# A Minibinder Against a Pedobacter M67 Family Peptidase, Edit by Edit

The target is an M67 family peptidase from an unclassified Pedobacter.

Target sequence: MNVIYINESSASAIKTSAIERFPEECCGFLWGQGNHILVTKEVKNIAGNSEEAFRVSHLDYQAAEEFADRNGLSLLGVYHSHPNSPAIPSDQDIKHAIPYFINLILSVTMFESKEIRCWHMDRKQVLENKLKIKEYGNNLNSNPAKTICG

Starting minibinder sequence: QETLSEKIEKLFQDFKEYMQEIKKDFEEEIKEVKEKGSGKSGEDEKKEVEEVKEEHAEHVFRVELRFNSKLRKIKRSQ

A model of the two together, with the target as the first chain:
Amino acid sequence: MNVIYINESSASAIKTSAIERFPEECCGFLWGQGNHILVTKEVKNIAGNSEEAFRVSHLDYQAAEEFADRNGLSLLGVYHSHPNSPAIPSDQDIKHAIPYFINLILSVTMFESKEIRCWHMDRKQVLENKLKIKEYGNNLNSNPAKTICG
Amino acid sequence: QETLSEKIEKLFQDFKEYMQEIKKDFEEEIKEVKEKGSGKSGEDEKKEVEEVKEEHAEHVFRVELRFNSKLRKIKRSQ
Repeated sequence: MNVIYINESSASAIKTSAIERFPEECCGFLWGQGNHILVTKEVKNIAGNSEEAFRVSHLDYQAAEEFADRNGLSLLGVYHSHPNSPAIPSDQDIKHAIPYFINLILSVTMFESKEIRCWHMDRKQVLENKLKIKEYGNNLNSNPAKTICG
Repeated sequence: QETLSEKIEKLFQDFKEYMQEIKKDFEEEIKEVKEKGSGKSGEDEKKEVEEVKEEHAEHVFRVELRFNSKLRKIKRSQ
């Protein structure tokens, strides 16, 4: 059973970013432990055709790995939105997949997020994971990444 | 049970295999662009080839960064 968990505050932040950037694709990083996404952060989409693609700068990728190291977390993957499109990986999403990453894809329309779906993908295989939004009592006020000023 | 050396060797092998796959796809894509663009403007073909090369270079960078991150974690665990 390939279930990925995300806390409610992270899911809400991602949905908010997708709506705010509409009709552009939003994007960002996912950090956590194992199959639990604990921290998310939006980064700038630097694609020239940002309504149809997302691109993250080299510096932001480096910073994401450094953030994981500093905080004892793993960089689990990335997220991005699909304006007016289903939450299904495109050929470009599959082509540019990074090893060992999960991918959250959000379908968004004008002023509304529709769904978030979770994928593992590589050149050979696209596998959907079940995504569950959870609020846990494990010291919720201490979400480590939210207190880090970068 | 794995030694540090064995973990590093496995990571290198995974990296080599992944890099071979993306190189193969890159070469295939370049070939496709050149075959389909041969009847069009040479300027349009050159621009498309450059875009494919840039996308490939960016993908290679991200994969290498990920590999280096995993390598650091292995070395840190001793």

Every structure and every verdict on binding below is computed; no laboratory measurement of affinity supports any of them.

## 1. Glycine in place of Gln1

This variant puts glycine in place of Gln1, in the loop that opens the binder chain. Predicted binding is unchanged, and the starting design remains the working design. Gln1 has no lasting contact with the target, and neither does Gly1. Swapping a polar side chain for none at all probably matters little where nothing is being touched.

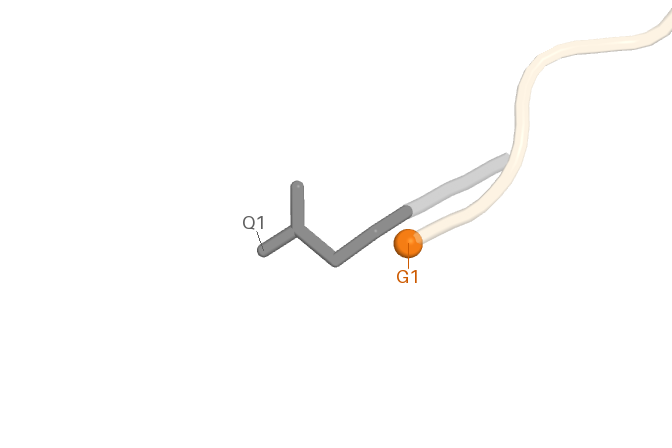
Glycine in place of Gln1, with the old side chain in gray and the new residue in orange; no target residue is close enough to be drawn in blue. Dashes in these pictures mark polar contacts in a single prediction; the discussion ignores those that don't recur across predictions.

## 2. Methionine in place of Leu11, leucine in place of Arg62

One edit falls on helix 1 of the binder, the other on helix 2. Together they leave predicted binding level, so neither is carried forward. Binder Leu11 only grazes the target's Tyr100, and Met11 loses even that. Leu62 lies against the target's Tyr61 and Ile98, just as Arg62 does. The likely reason for the tie is that a greasy side chain can cover these two residues as well as arginine's long carbon chain can.

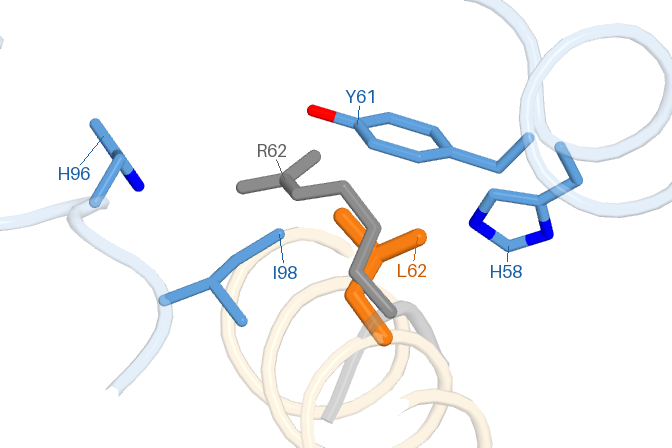
Leucine in place of Arg62, near the target's His58, Tyr61, His96 and Ile98.

## 3. Lysine in place of Tyr18

Here lysine replaces Tyr18, in the middle of helix 1. The edit is predicted to diminish binding, and the working design stands. In that design, the side chain of Tyr18 hydrogen-bonds to the backbone of the target's Ala97 and rests against its Pro99. The model cannot place the Lys18 variant reliably, so its new contacts cannot be read. A plausible reason for the loss is that lysine has no aromatic ring to set against the proline.

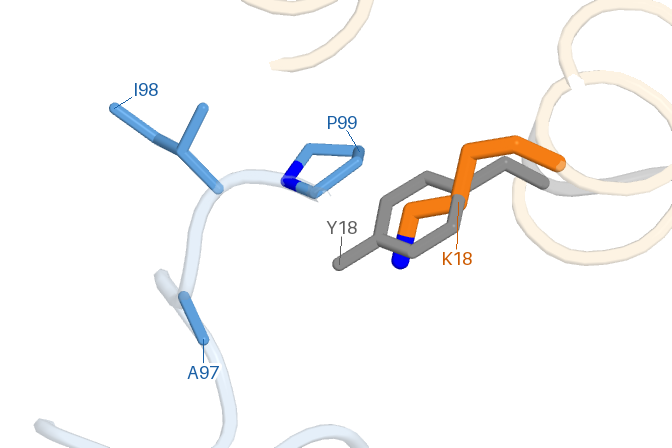
Lysine in place of Tyr18, beside the target's Ala97, Ile98 and Pro99.

## 4. Lysine in place of Tyr18, tyrosine in place of Asp25

Both edits sit on helix 1 of the binder. The pair brings a predicted loss, and the working design is kept. Tyr18 gives up the same contacts with the target's Ala97 and Pro99 as before, while Asp25 gives up a salt bridge with the target's Arg123. Tyrosine carries no charge to replace that bridge. Still, Lys18 is predicted to do harm by itself, so this variant cannot show whether Tyr25 adds to it. The modelled pose is again too uncertain to interpret.

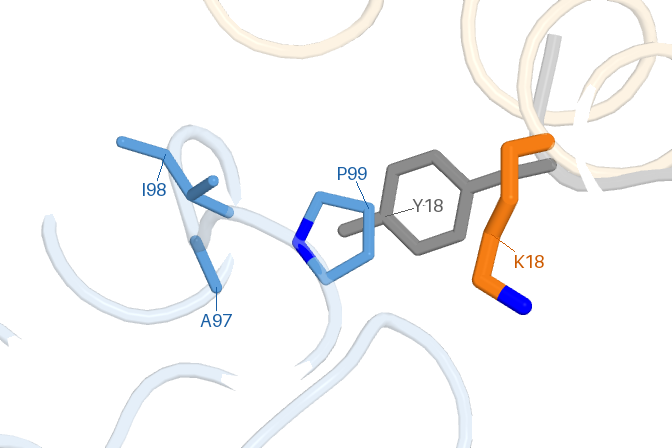
Lysine in place of Tyr18, laid onto the earlier design's pose, with the target's Ala97, Ile98 and Pro99.

## 5. Tyrosine in place of Arg62

This variant returns to helix 2, with tyrosine in place of Arg62. No real change in binding is predicted, and the working design holds its place. Tyr62 keeps the contacts with the target's Tyr61 and Ile98, adds one with its His58, and hydrogen-bonds through its side chain to the backbone of the target's Val56. The contacts look richer, yet the prediction does not reward them, and nothing in the model says why.

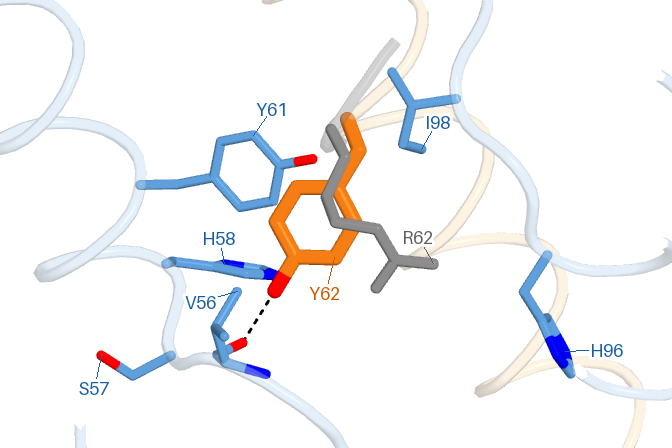
Tyrosine in place of Arg62, among the target's Val56, Ser57, His58, Tyr61, His96 and Ile98.

## 6. Glutamate in place of Leu65, glutamine in place of Arg76

Both positions are on helix 2 of the binder. Predicted binding comes out about even, and the working design stays as it is. Leu65 lies against the target's Tyr61, Gln62 and Glu65; Glu65 on the binder holds none of them, perhaps because it shares its negative charge with the target's own Glu65. Gln76 loses Arg76's salt bridge with the target's Asp69. Other contacts vanish too, among them the hydrogen bond from binder Asp14 to the target's Tyr100. The contacts do not explain how binding holds level despite this.

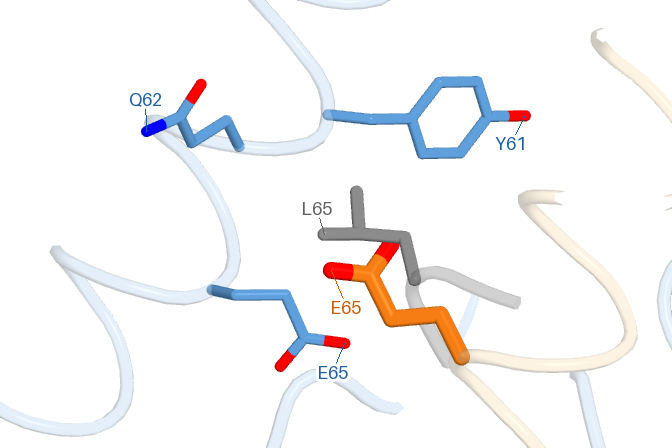
Glutamate in place of Leu65, near the target's Tyr61, Gln62 and Glu65.

## 7. Methionine in place of Leu11, tryptophan in place of His59

The first edit is on helix 1, the second on helix 2. This variant is predicted to diminish binding, and the working design is retained. The side chain of His59 hydrogen-bonds to the backbone of the target's Lys95 and Ala97 and rests against its His96. Tryptophan is far bulkier and may not fit where histidine does, though the uncertain pose cannot confirm it. Met11 was level in an earlier pairing, which points towards Trp59 without proving it.

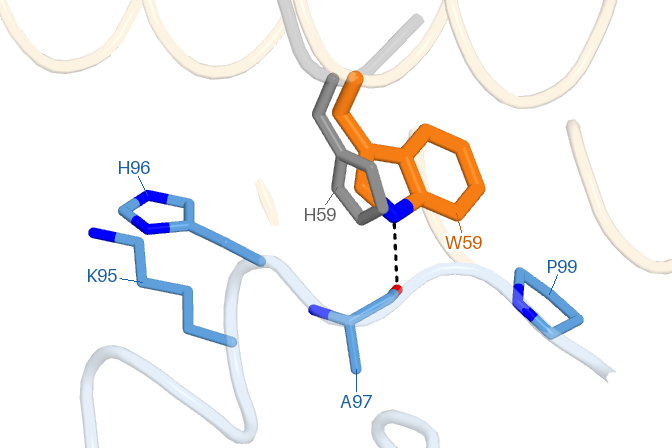
Tryptophan in place of His59, with the target's Lys95, His96, Ala97 and Pro99.

## 8. Histidine in place of Glu21, lysine in place of Glu54

Glu21 is on helix 1 of the binder and Glu54 on helix 2. The two edits together make no predicted difference, so the working design does not move. Glu21 makes only slight contact with the target's Arg123 and Lys124, whereas His21 lies against Lys124. Glu54 touches nothing steadily, but Lys54 comes near the target's Arg55, and two positive charges should repel. Binder Glu58 also gains contact with the target's His58. Small benefits and costs may simply offset each other.

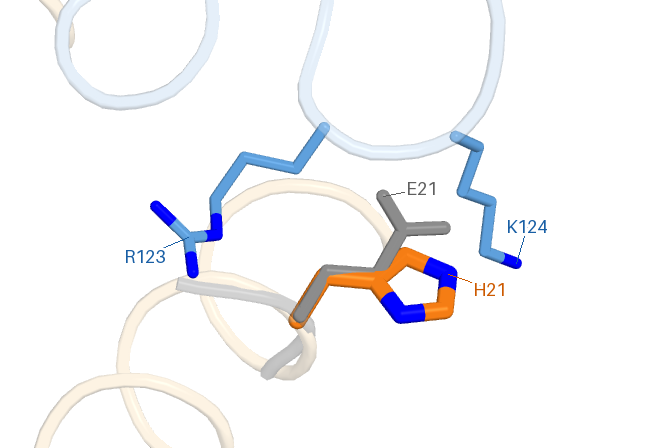
Histidine in place of Glu21, beside the target's Arg123 and Lys124.

## 9. Asparagine in place of Asp25, arginine in place of Glu58

These edits remove one acid from helix 1 and reverse another's charge on helix 2. Binding is nevertheless predicted to stay about the same, and the working design is unchanged. Asp25 pairs with the target's Arg123, and Glu58 pairs with its Arg55, so two salt bridges are at stake. On charge alone, a loss would be expected. The variant's pose is unreliable, and the contacts offer no explanation for the tie.

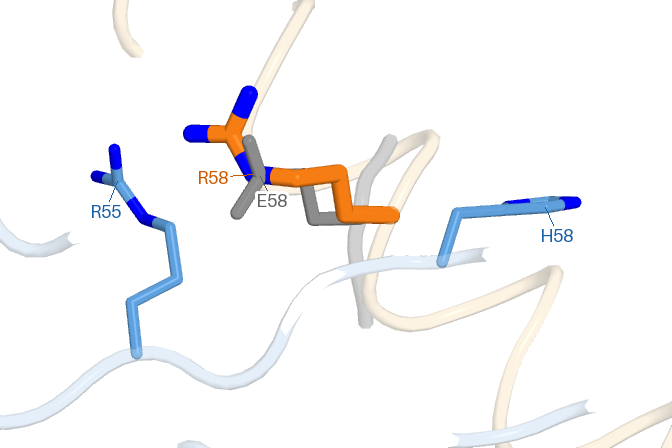
Arginine in place of Glu58, near the target's Arg55 and His58.

## 10. Tyrosine in place of Phe61

The single edit is on helix 2, where Phe61 lies against the target's His58 and Gln62. Predicted binding is steady, and the working design carries on. Tyr61 on the binder keeps the contact with His58 but loses the one with Gln62. Elsewhere, binder Phe67 picks up the target's Pro99 and Tyr100. Tyrosine retains an aromatic ring, which may be enough for this spot.

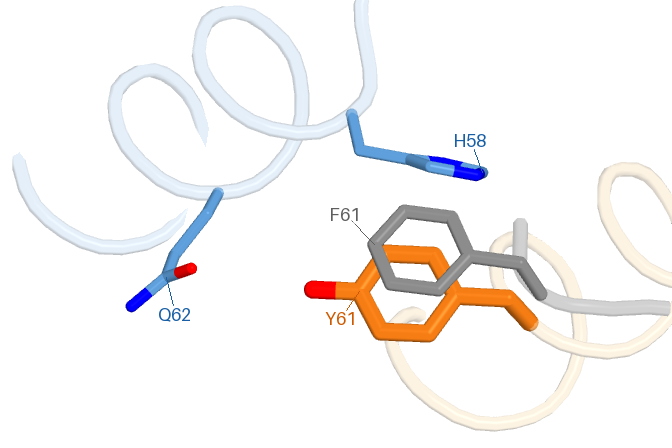
Tyrosine in place of Phe61, with the target's His58 and Gln62.

## 11. Glutamate in place of Asp25, glutamine in place of Arg76

One edit lengthens an acid on helix 1; the other removes a positive charge from helix 2. The outcome is a predicted draw, and the working design remains. Asp25 forms a salt bridge with the target's Arg123, and Arg76 forms one with its Asp69. Glu25 keeps the negative charge that suits an arginine, which may help hold binding level. The new pose is too doubtful to show whether either contact survives.

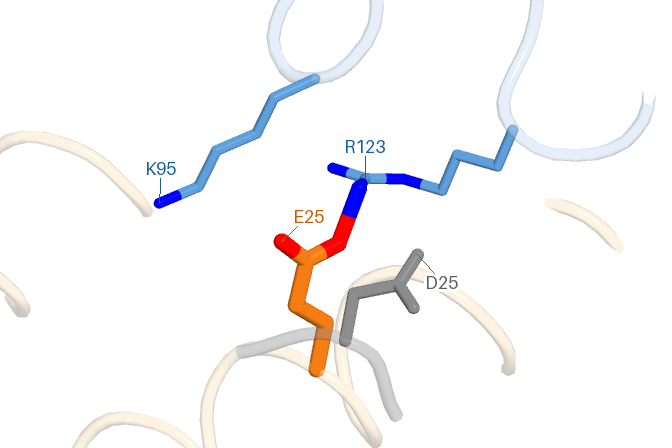
Glutamate in place of Asp25, near the target's Lys95 and Arg123.

## 12. Tyrosine in place of Ser69, tyrosine in place of Arg72

Both edits lie close together on helix 2. Jointly they give a predicted loss, and the working design is kept. Ser69 hydrogen-bonds to the target's Glu65, and Arg72 forms a salt bridge with its Asp69. Two uncharged, bulky rings cannot replace arginine's positive charge beside these acids, which may account for the drop. No reliable pose emerges, and the two edits cannot be told apart.

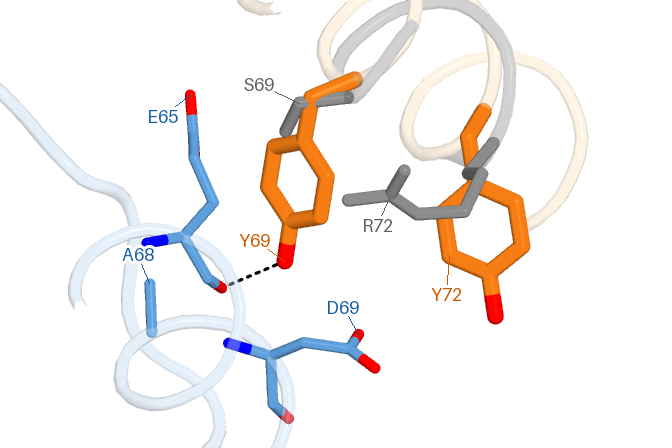
Tyrosine in place of both Ser69 and Arg72, facing the target's Glu65, Ala68 and Asp69.

## 13. Arginine in place of Tyr18, aspartate in place of Glu58

This variant edits helix 1 and helix 2 of the binder. It is predicted to diminish binding, leaving the working design in place. Tyr18 contacts the target's Ala97 and Pro99; Glu58 pairs with its Arg55. Asp58 preserves the acid's charge, while Arg18 discards the aromatic ring, so the change at position 18 is the likelier culprit. That fits the losses seen with Lys18, but this pair does not isolate it, and its pose is unclear.

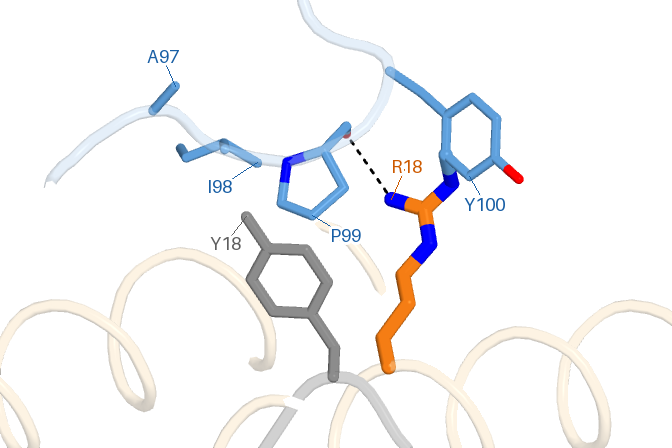
Arginine in place of Tyr18, with the target's Ala97, Ile98, Pro99 and Tyr100.

## 14. Valine in place of Ile22

Valine replaces Ile22 on helix 1, trimming one hydrophobic side chain to a slightly smaller one. The edit is predicted to boost binding, and the variant becomes the working design. Ile22 has no steady target contact, while Val22 lies against the target's Arg123. In exchange, binder His59 loses its hydrogen bond to the backbone of the target's Ala97. The new contact may contribute, but one gained and one lost do not fully explain the improvement.

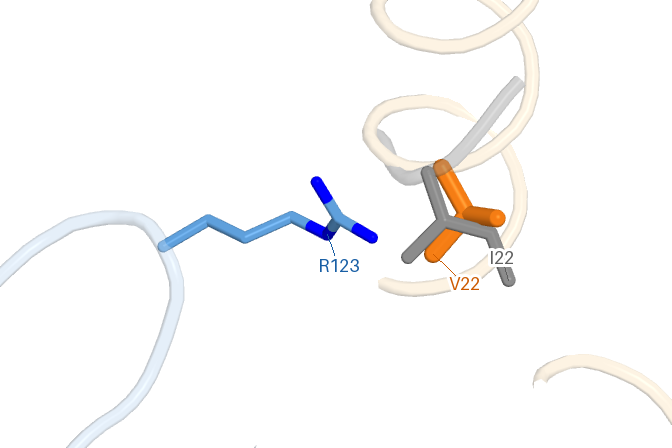
Valine in place of Ile22, beside the target's Arg123.

## 15. Proline in place of Glu21, lysine in place of Leu65

Built on the design with Val22, this variant edits helix 1 and helix 2. Its predicted binding matches that of the working design, which stays put. Glu21 now forms a salt bridge with the target's Lys124; Pro21 cannot, and meets its Arg123 instead. Lys65 keeps only a faint touch on the target's Glu65, and binder Glu55 loses its contacts with the target's Lys95 and His96. So many losses would suggest a weaker binder, and the contacts do not explain the tie.

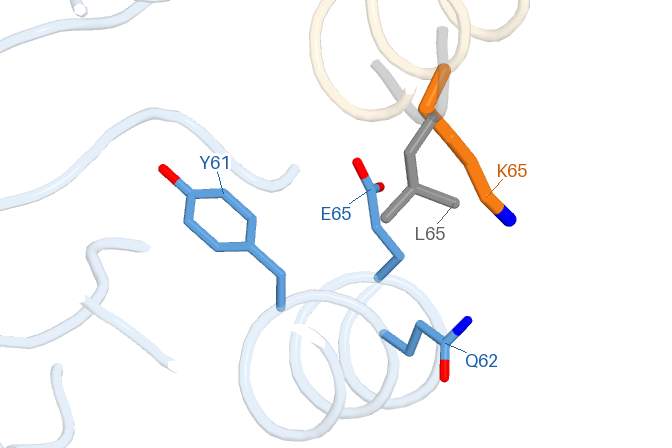
Lysine in place of Leu65, near the target's Tyr61, Gln62 and Glu65.

## 16. Lysine in place of Tyr18, alongside Val22

The helix 1 edit from variant 3 returns, this time in the design that carries Val22. Here it brings a large predicted loss, and the working design is untouched. Tyr18 still hydrogen-bonds to the backbone of the target's Ala97 and rests against its Pro99. Lys18 again yields no trustworthy pose. The missing aromatic ring remains a reasonable explanation, now in two backgrounds.

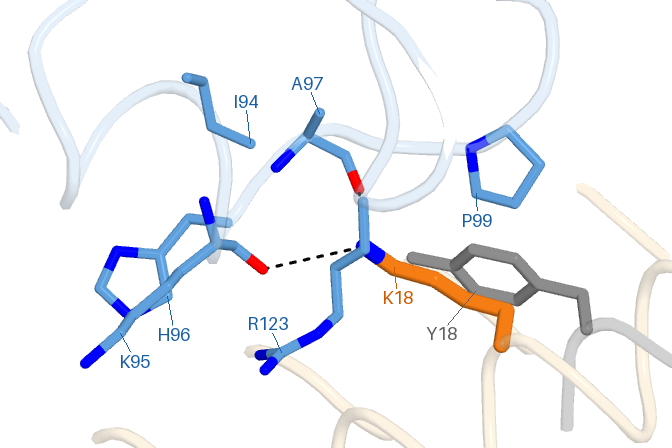
Lysine in place of Tyr18, among the target's Ile94, Lys95, His96, Ala97, Pro99 and Arg123.

## 17. Tyrosine in place of Glu55, glutamine in place of Arg62

Both edits are on helix 2 of the binder. The pair is predicted to diminish binding, and the design with Val22 remains the working design. Glu55 forms a salt bridge with the target's Lys95 and a hydrogen bond with its His96. Arg62 lies against the target's Tyr61 and Ile98, though uncomfortably near its Arg55. Tyr55 removes a negative charge beside a lysine, which may be costly. With no dependable pose, Gln62's share is unknown.

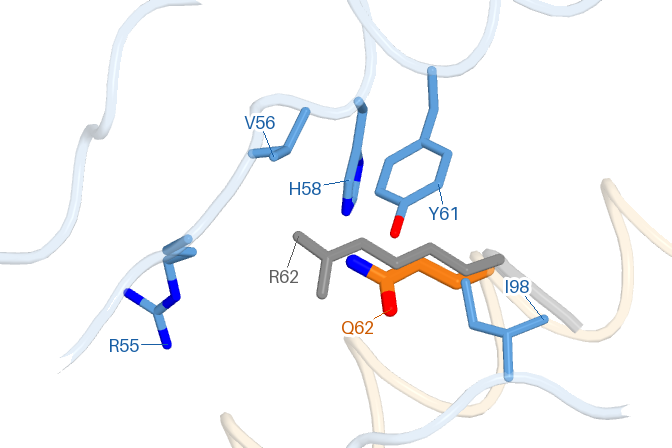
Glutamine in place of Arg62, with the target's Arg55, Val56, His58, Tyr61 and Ile98.

## 18. Aspartate in place of Glu21, aspartate in place of Glu55

Each edit shortens an acid while keeping its charge, one on helix 1 and one on helix 2. Together they give a large predicted gain, and both enter the working design. Asp21 keeps the salt bridge with the target's Lys124, and Asp55 keeps its salt bridge with Lys95 and its contacts with His96. Retained charge can explain why these contacts persist, but not why binding should improve so much. Nor can the gain be divided between the two edits.

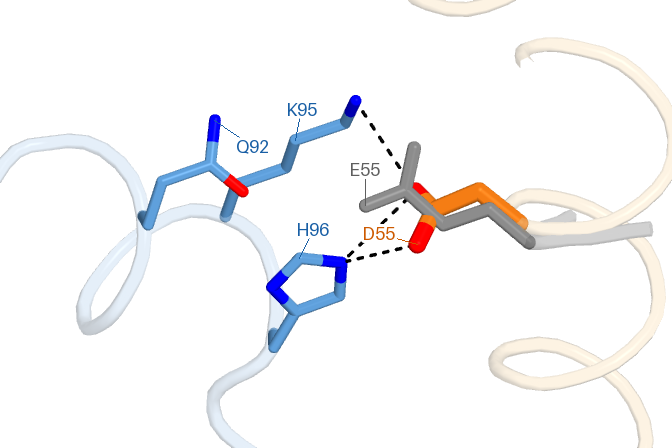
Aspartate in place of Glu55, near the target's Gln92, Lys95 and His96.

## 19. Isoleucine in place of Arg62, valine in place of Arg66

Two arginines on helix 2 give way to hydrophobic residues. The pair is predicted to boost binding, and both edits join the working design. Ile62 lies against the target's His58, Tyr61 and Ile98; Val66 keeps Ile98 and Phe101 but loses a hydrogen bond to the backbone of Leu75. Binder Glu58 trades its salt bridge with the target's Arg55 for hydrogen bonds to His58. Removing a positive charge from beside Arg55 may help, though the edits' effects cannot be separated.

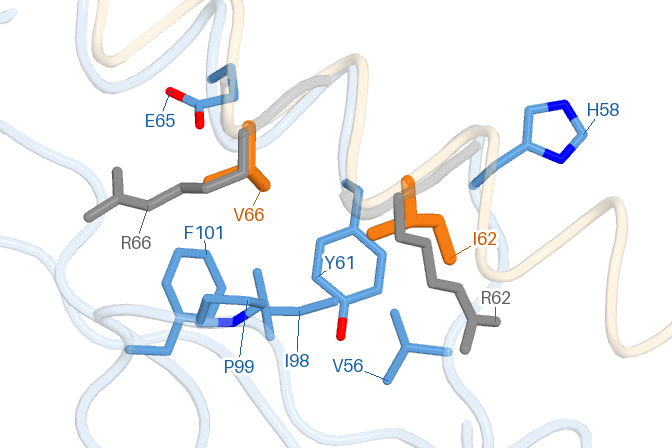
Isoleucine in place of Arg62 and valine in place of Arg66, with the target's Val56, His58, Tyr61, Glu65, Ile98, Pro99 and Phe101.

## The best design

The overall best is this last working design, with Asp21, Val22, Asp55, Ile62 and Val66. It is predicted to bind far better than the starting design.

Final minibinder sequence: QETLSEKIEKLFQDFKEYMQDVKKDFEEEIKEVKEKGSGKSGEDEKKEVEEVKEDHAEHVFIVELVFNSKLRKIKRSQ

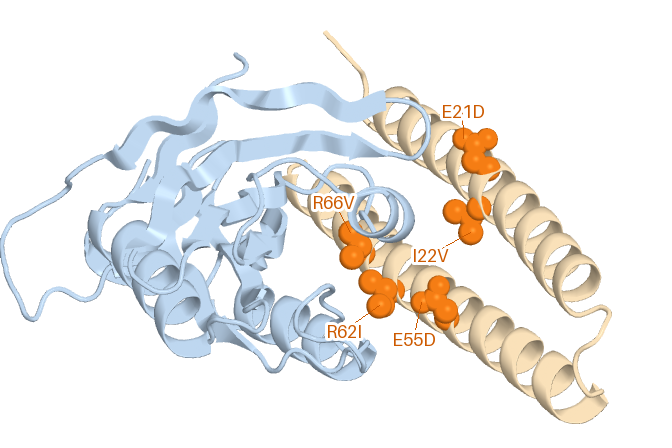
The whole final complex, with the target in pale blue, the binder in pale orange, and the side chains that differ from the start as orange spheres.

## What this target wants from a binder

The clearest lesson is at binder position 18. The predictions favor tyrosine there, against the target's Ala97 and Pro99: lysine alone loses twice, and arginine loses in a pair. A long, positively charged side chain is best avoided.

Near the target's basic residues, the predictions favor short acids: Asp21 by Lys124, and Asp55 by Lys95 and His96. Their large gain is shared, however, and position 21 also tolerates histidine or proline in level pairs. Tyrosine at position 55 is a doubtful choice, having lost alongside Gln62. At position 22, valine is favored over isoleucine on its own evidence.

Around the target's Tyr61, Ile98 and Phe101, the predictions favor hydrophobic Ile62 and Val66 as a pair. Hydrophobicity at position 62 is no guarantee, since leucine, paired with Met11, and tyrosine, alone, only hold level there.

Keeping His59, Ser69 and Arg72 also looks prudent. Large aromatic replacements at these positions accompany predicted losses, though always in pairs. Positions 25, 58, 61, 65 and 76 appear more forgiving, because several replacements leave binding level. A visible contact at such a position is therefore weak evidence that its side chain is essential.